Side-chain replacements in a minibinder against a RimK/LysX family protein

The starting design was a 65-residue minibinder with three helices, modelled against a RimK/LysX family protein from Legionellales. Its first helix and the following loop made most of the contacts, assisted by the third helix and the tail. Every structure, and every gain or loss in binding described here, was a computational estimate rather than a measurement.

Target sequence: MAGVEKKVYGYIEKVRVSDAGILLTAKLDTGAKSASLDATDIREVEEDGIPYLLFRVLDGNGGSVELKQKYIGNVRIKMRTEKSKSNKKRLAERLVVMMPIQVGEEKRDIRVNLTNREHFLYPLLLGREAIEAFDGIVDPKLAFTIDVGQIISAPEQRKIEAG

Starting binder sequence: NKAEEEFRMNLRLAIAIILESRRGKYYLPMFLRILAENGGDLRKASRQFVEEAEEVARAANGDDQ

Backbone model:
Amino acid sequence: MAGVEKKVYGYIEKVRVSDAGILLTAKLDTGAKSASLDATDIREVEEDGIPYLLFRVLDGNGGSVELKQKYIGNVRIKMRTEKSKSNKKRLAERLVVMMPIQVGEEKRDIRVNLTNREHFLYPLLLGREAIEAFDGIVDPKLAFTIDVGQIISAPEQRKIEAG
Amino acid sequence: NKAEEEFRMNLRLAIAIILESRRGKYYLPMFLRILAENGGDLRKASRQFVEEAEEVARAANGDDQ
């Protein structure tokens, strides 16, 4: 899959995360290296000697859902939003999970750090590592290119044209 | 048509910001105010709202490490 054909994505896309296929909006951000997910209530559990994180994410319907993902380590994040560093000059240590992510028909396991950050507009940020894993090119003037024509090829379009 | 696609994109972005951000309760009144300021023109309001919300988030995230 990787390395042969590039796919064009919008700067904002609906993607599915975890094996449960939770639909989230993601910003595809070539200015960031790693992928990040806004999560709360993060705690560690262990099953059969394997560490996992339990955490909550907003589900796009006004509620939240708890996820369990394999805990694979920590990362220190300093400069991805470096324009703000003059106000807070602290390294943020973030916990990292391995997250199955599906973009359209493409599915990859992506390293995703968890952050508790109330000012994110979109819950998931896919940085260069994720974009490269999907062999992606980002078109900054496009959004929602994947789900619009596939899921709802729909009366909505006819209604708009008839008006 | 390109204008129709842009409108649908901006409207979907607005809905995502309101429903999928933790500050959605703040963004909903902001969207409604912008809509009223544009005389109910949803095309203009959604574009303006997305632009302003992105600016607000950029400014607020400016206090990151």

Along the binder's first helix, Met9, Arg12 and Leu13 lay against the target loop spanning Leu142 to Phe144, while Ala16 and Ile17 met target Tyr122. Binder Glu20 formed a salt bridge with target Lys14 and hydrogen-bonded to target Thr25. Binder Arg22 paired with target Asp38, and binder Asp64 with target Arg117. Target Leu121 was surrounded by binder Ile17, Ser21, Tyr27, Glu54 and Ala57.

Each variant was built on, and compared with, the best design so far, called the template. All replacements were in the binder.

The first variant combined Leu13→Ser, Ala16→Pro, Arg22→Asn and Arg23→Pro, and was predicted to hinder binding greatly. It could not be placed reliably on the target. Proline may have disrupted the first helix, while serine gave up a hydrophobic side chain and asparagine the charge facing target Asp38.

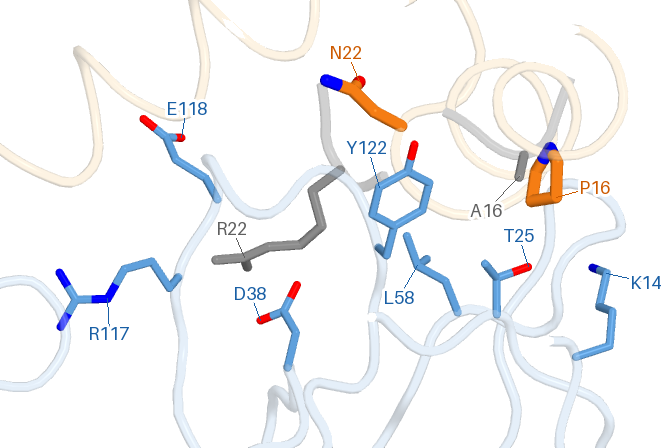
Arg22→Asn and Ala16→Pro, laid onto the earlier design's pose near target Asp38, Thr25 and Tyr122, with old side chains gray, new ones orange and target residues blue. The close-ups each come from a single predicted structure, whose polar contacts are dashed; only those that persist from model to model count as bonds in the text.

Taken together, Leu13→Gln, Arg22→His and Ala60→Glu appeared strongly to disfavor binding in the model. His22 still hydrogen-bonded to target Asp38 and Asn116, but the salt bridge was gone, as expected of a mostly neutral side chain. Gln13 put a polar amide beside target Ile12 and Phe144, and Glu60 kept the contact with target His119.

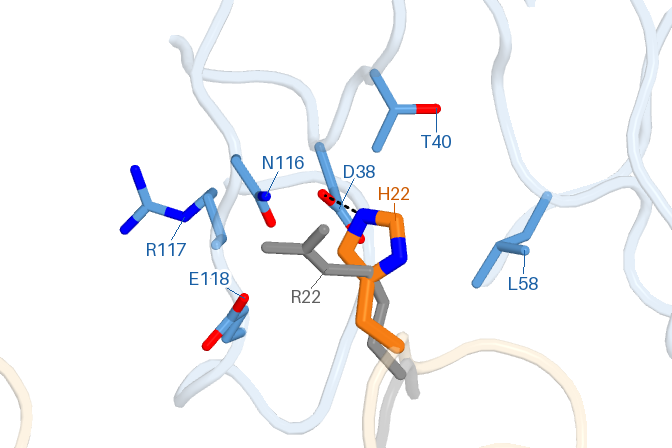
Arg22→His beside target Asp38, Asn116 and Glu118.

With Arg12→Gln, Arg22→Lys, Pro29→Lys and Asn61→Gly in place, the binder was predicted to bind better. Lys22 preserved the salt bridge to target Asp38 and the hydrogen bond to target Asn116, and Gln12 still rested on target Phe144. Lys29 and Gly61 made no lasting contact. Elsewhere, binder Leu13 reached target Ala143, binder Arg23 hydrogen-bonded to target His119, and binder Asp63 paired backbones with target Arg80. Glycine's flexibility may have let the tail settle, though no replacement could be credited alone. This variant became the template.

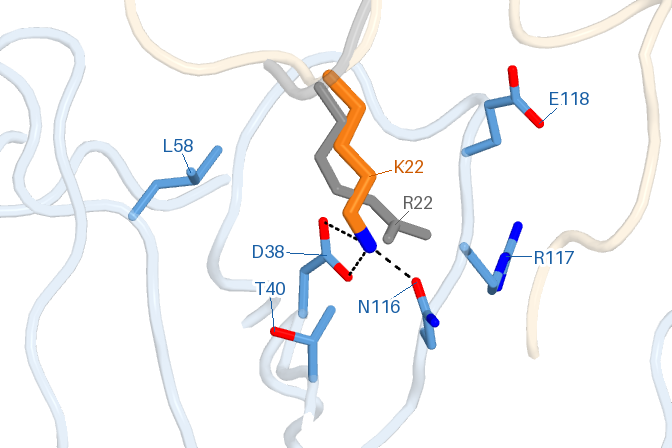
Arg22→Lys beside target Asp38, Asn116 and Glu118.

The computed result for Gln12→Asp, Glu20→Gln, Gly62→His and Asp64→Tyr was a loss in binding. Asp12 stayed on target Phe144. Gln20 kept the hydrogen bonds to target Thr25 but, being uncharged, lost the salt bridge to target Lys14. In the tail, Tyr64 gave up salt bridges to target Arg94 and Arg117, and His62 lacked glycine's backbone hydrogen bond to the latter.

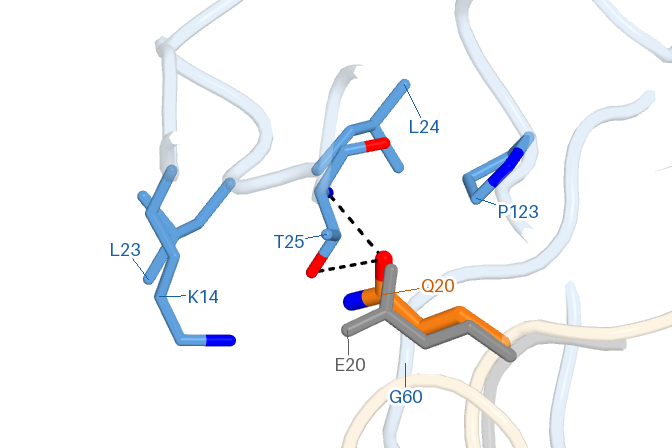
Glu20→Gln beside target Lys14, Thr25 and Pro123.

For this binder, Lys22→Arg, Gly62→Asp and Asp64→Leu were predicted to hinder binding. The restored arginine kept the bonds to target Asp38 and Asn116, so the tail was the likelier cause. Leu64 could not pair with the target's arginines, Asp62 only grazed target Arg80, and the tail's backbone bonds to target Arg80 and Lys33 disappeared.

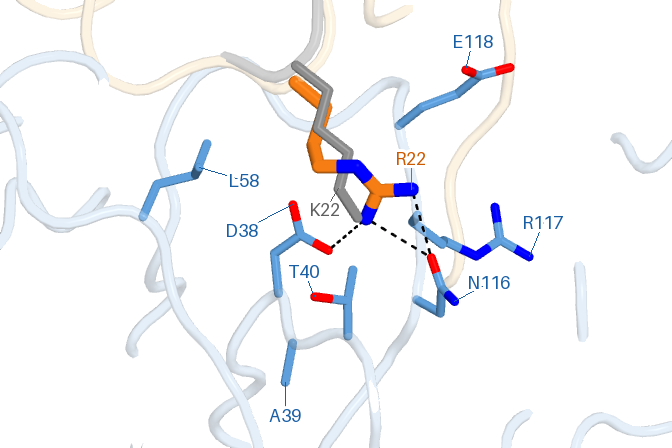
Lys22→Arg beside target Asp38, Thr40, Leu58 and Asn116.

As a set, Leu13→Val, Leu19→Tyr and Asp63→Phe appeared to disfavor binding in the calculation. The shorter Val13 touched target Tyr122 and Phe144 but no longer reached Ile12 or Ala143. Binder Ala16 and Glu20 lost packing against target Thr25, suggesting a shifted helix. Tyr19 found no steady partner, and Phe63 lost the backbone bond to target Arg80.

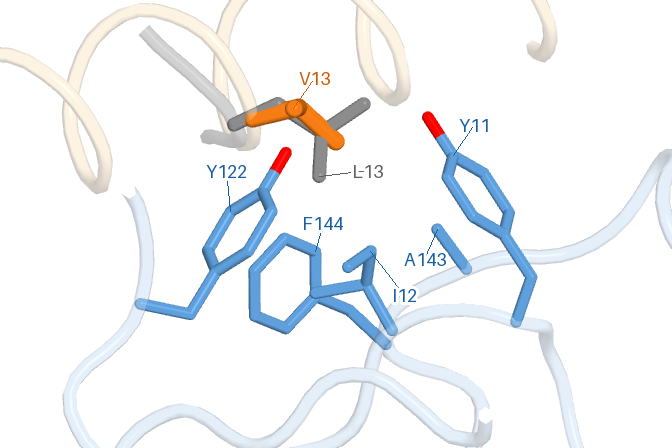
Leu13→Val among target Ile12, Tyr122, Ala143 and Phe144.

Carrying Glu20→Val, Ser21→Asp and Ala57→His, the binder was expected to bind far worse. No dependable binding arrangement emerged. Valine could not make glutamate's polar bonds, and the other replacements put a charge and a bulky ring where small side chains had met target Leu121.

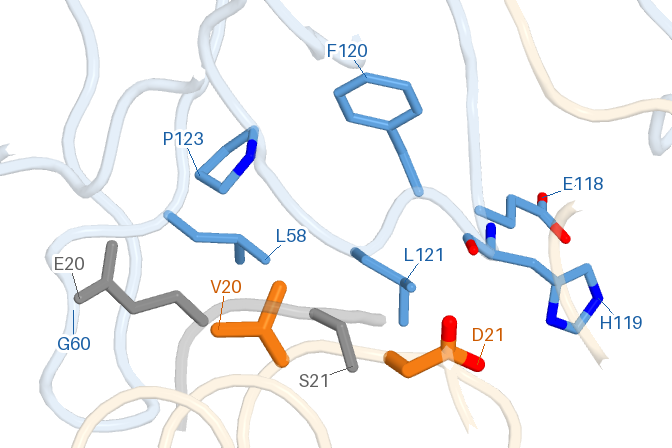
Glu20→Val and Ser21→Asp near target Gly60, Leu121 and Pro123.

The prediction for Glu20→Thr, Lys22→His and Gln65→Tyr was a large loss. Thr20 hydrogen-bonded to the backbone of target Leu121 instead of engaging target Lys14 and Thr25. His22 again offered target Asp38 a hydrogen bond without a salt bridge. Tyr65 stayed against target Arg80 but lost the backbone bond to target Lys33.

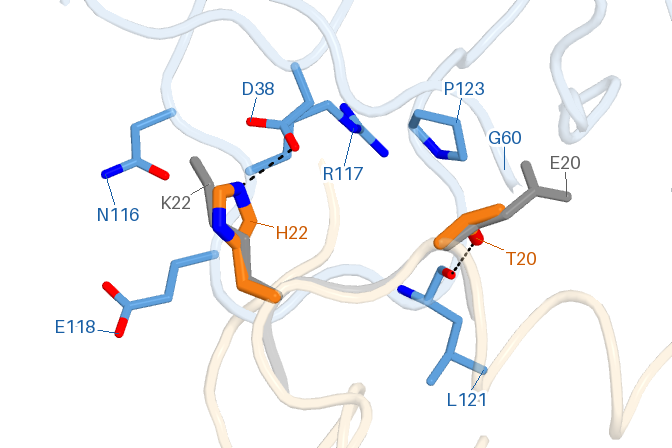
Glu20→Thr and Lys22→His near target Asp38, Leu121 and Pro123.

The combination Arg8→Asp, Glu20→Lys and Asp64→Pro was computed to hinder binding severely. Lys20 brought a positive charge close to target Lys14, presumably turning attraction into repulsion, and lost the bonds to target Thr25. Pro64 traded its predecessor's salt bridges for contact with target Phe120. Position 8 had no stable contact before or after.

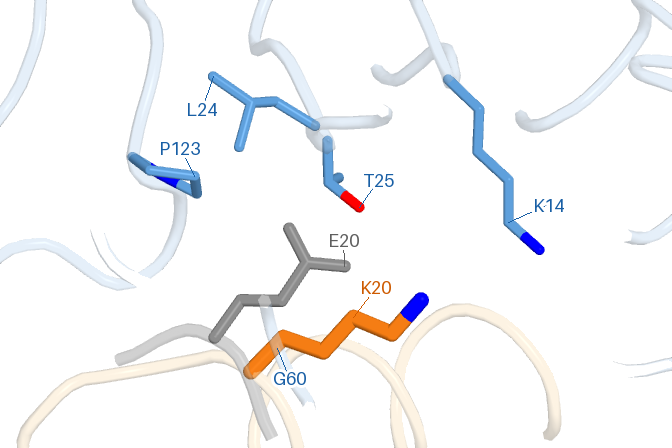
Glu20→Lys beside target Lys14, Thr25 and Gly60.

Together, Gln12→Glu, Ala60→Leu and Gly62→Ala appeared to disfavor binding in the model. Glu12 added backbone hydrogen bonds from target Ile151 and Ile152, Leu60 stayed on target His119, and Ala62 met target His119 and Phe120. However, the tail lost its backbone bonds to target Arg117 and Arg80, and binder Arg23 left target His119. The new contacts apparently did not compensate.

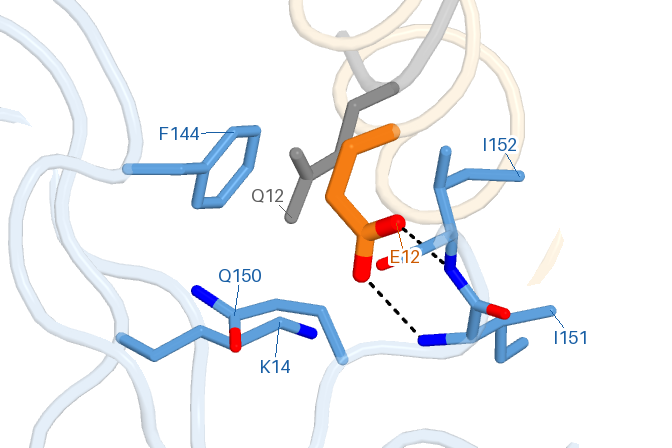
Gln12→Glu near target Phe144, Gln150, Ile151 and Ile152.

With Lys22→Ile, Ala53→Leu, Ala57→Phe and Gln65→Arg, the binder was predicted to bind much worse. Its position on the target was uncertain. Isoleucine removed the partner of target Asp38, the larger residues at 53 and 57 may have crowded target Leu121, and Arg65 added positive charge where glutamine had touched target Arg80.

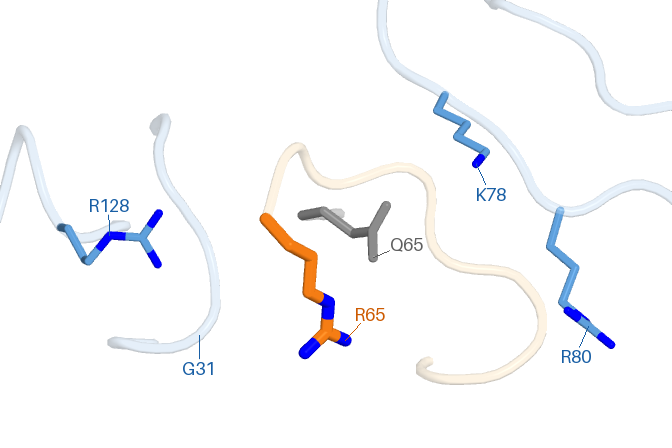
Gln65→Arg near target Lys78, Arg80 and Arg128.

The estimate for Leu13→Glu, Ala16→Gly, Lys22→Ala and Arg23→Gln was a steep loss in binding. No convincing complex was obtained. Plausible causes included a charge at the hydrophobic site around target Ile12 and Phe144, a helix loosened by glycine, and the removal of positive charges near target Asp38 and Glu118.

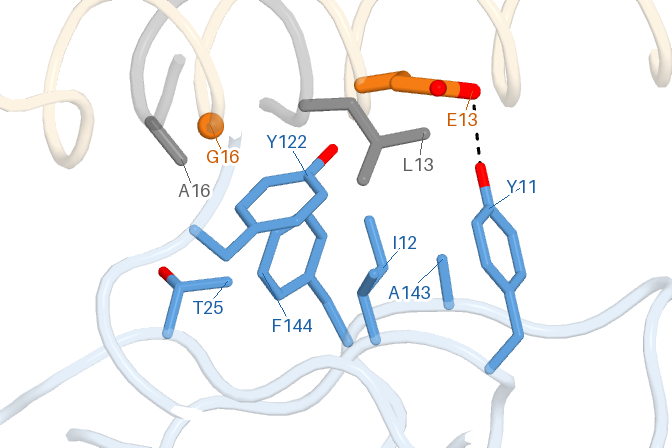
Leu13→Glu and Ala16→Gly near target Ile12, Thr25, Tyr122 and Phe144.

For this binder, Glu20→Ile, Lys22→Glu, Ala60→Ile and Gly62→His were predicted to hinder binding greatly. The model again settled on no reliable placement. Isoleucine at 20 could not pair with target Lys14, and glutamate at 22 would probably have repelled target Asp38.

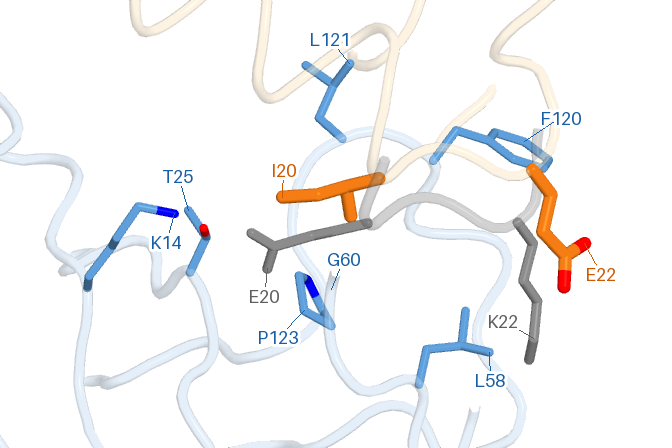
Glu20→Ile and Lys22→Glu near target Lys14, Thr25 and Leu58.

Taken as a group, Met9→Val, Ile17→Thr, Val50→Trp and Ala53→Val appeared strongly to disfavor binding in the calculation. Val9 lost methionine's reach to target Leu142, and Thr17 only brushed target Leu121. Trp50 and Val53 gained packing on target Tyr122 and Leu121, respectively, but binder Ala16 and Ser21 lost theirs. Bulk on the third helix may have displaced the first.

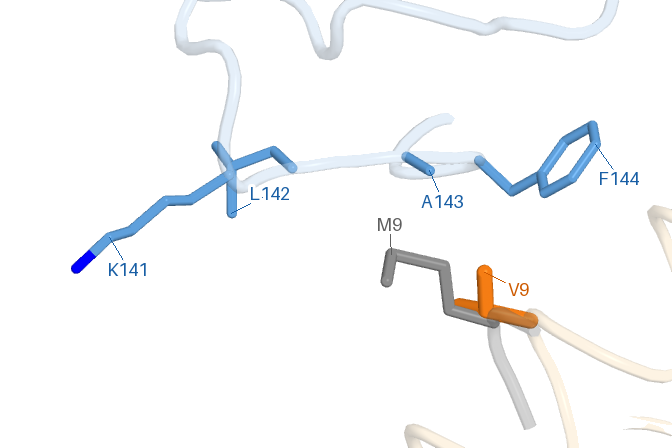
Met9→Val beside target Leu142, Ala143 and Phe144.

Once it carried Ala16→Tyr, Ile17→Asn, Arg23→Ile and Ala57→Leu, the binder was expected to bind far worse. No trustworthy fit was found. Tyrosine and leucine may have overfilled spaces suited to alanine, asparagine was a polar substitute against target Leu121 and Tyr122, and isoleucine lacked arginine's ability to hydrogen-bond to target His119.

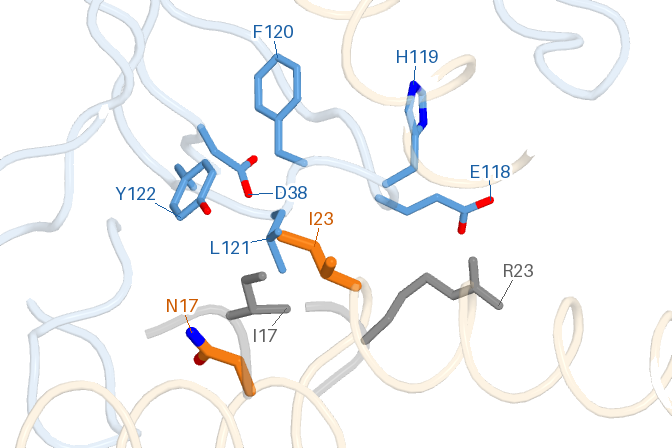
Arg23→Ile and Ile17→Asn near target Glu118, His119, Leu121 and Tyr122.

The computed result for Leu19→Gln, Ala36→Arg and Asp63→Glu was a gain in binding. Gln19, like leucine, only skimmed target Gly60, Arg36 made no steady contact, and Glu63 kept the backbone bond to target Arg80. These contacts did not explain the improvement. The variant became the template.

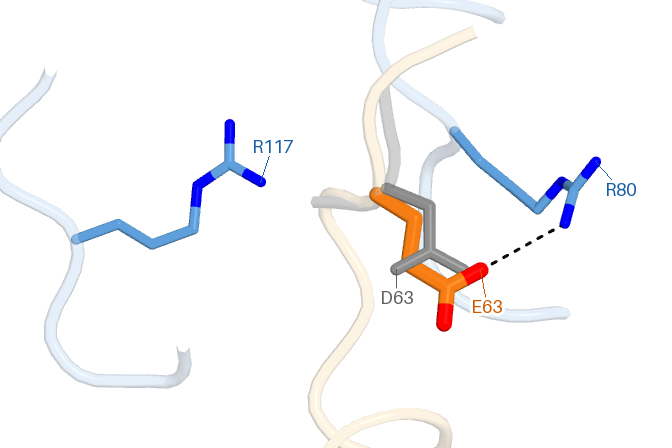
Asp63→Glu beside target Arg80 and Arg117.

That last template was the best design overall, with a confidently modelled interface and predicted binding far better than at the start. It carried Arg12→Gln, Leu19→Gln, Arg22→Lys, Pro29→Lys, Ala36→Arg, Asn61→Gly and Asp63→Glu.

Final binder sequence: NKAEEEFRMNLQLAIAIIQESKRGKYYLKMFLRILRENGGDLRKASRQFVEEAEEVARAAGGEDQ

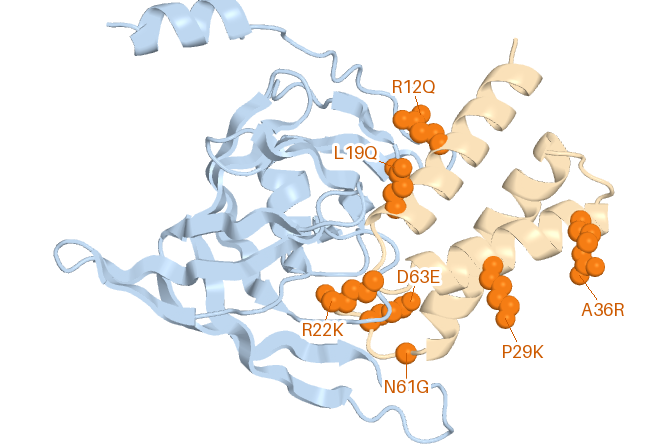
The whole final complex, with the target pale blue, the binder pale orange and side chains that differ from the start as orange spheres.

Because replacements always came in groups, the preferences at individual positions remained inferences. The predictions favored a binder with glutamate at 20 for target Lys14 and Thr25, lysine or arginine at 22 for target Asp38, and aspartate at 64 for target Arg94 and Arg117. They favored hydrophobic Met9, Leu13 and Ile17 against the target surface formed by Ile12, Leu121, Tyr122 and Leu142 to Phe144, with small side chains at binder positions 16, 21, 53 and 57. In the binder's loops, they favored Arg23 beside target Glu118 and His119, and a tail that kept Gly62 and its backbone hydrogen bonds. They argued against removing or reversing the paired charges, shortening the hydrophobic contacts or making them polar, putting proline or glycine in the first helix, and adding bulk around target Leu121.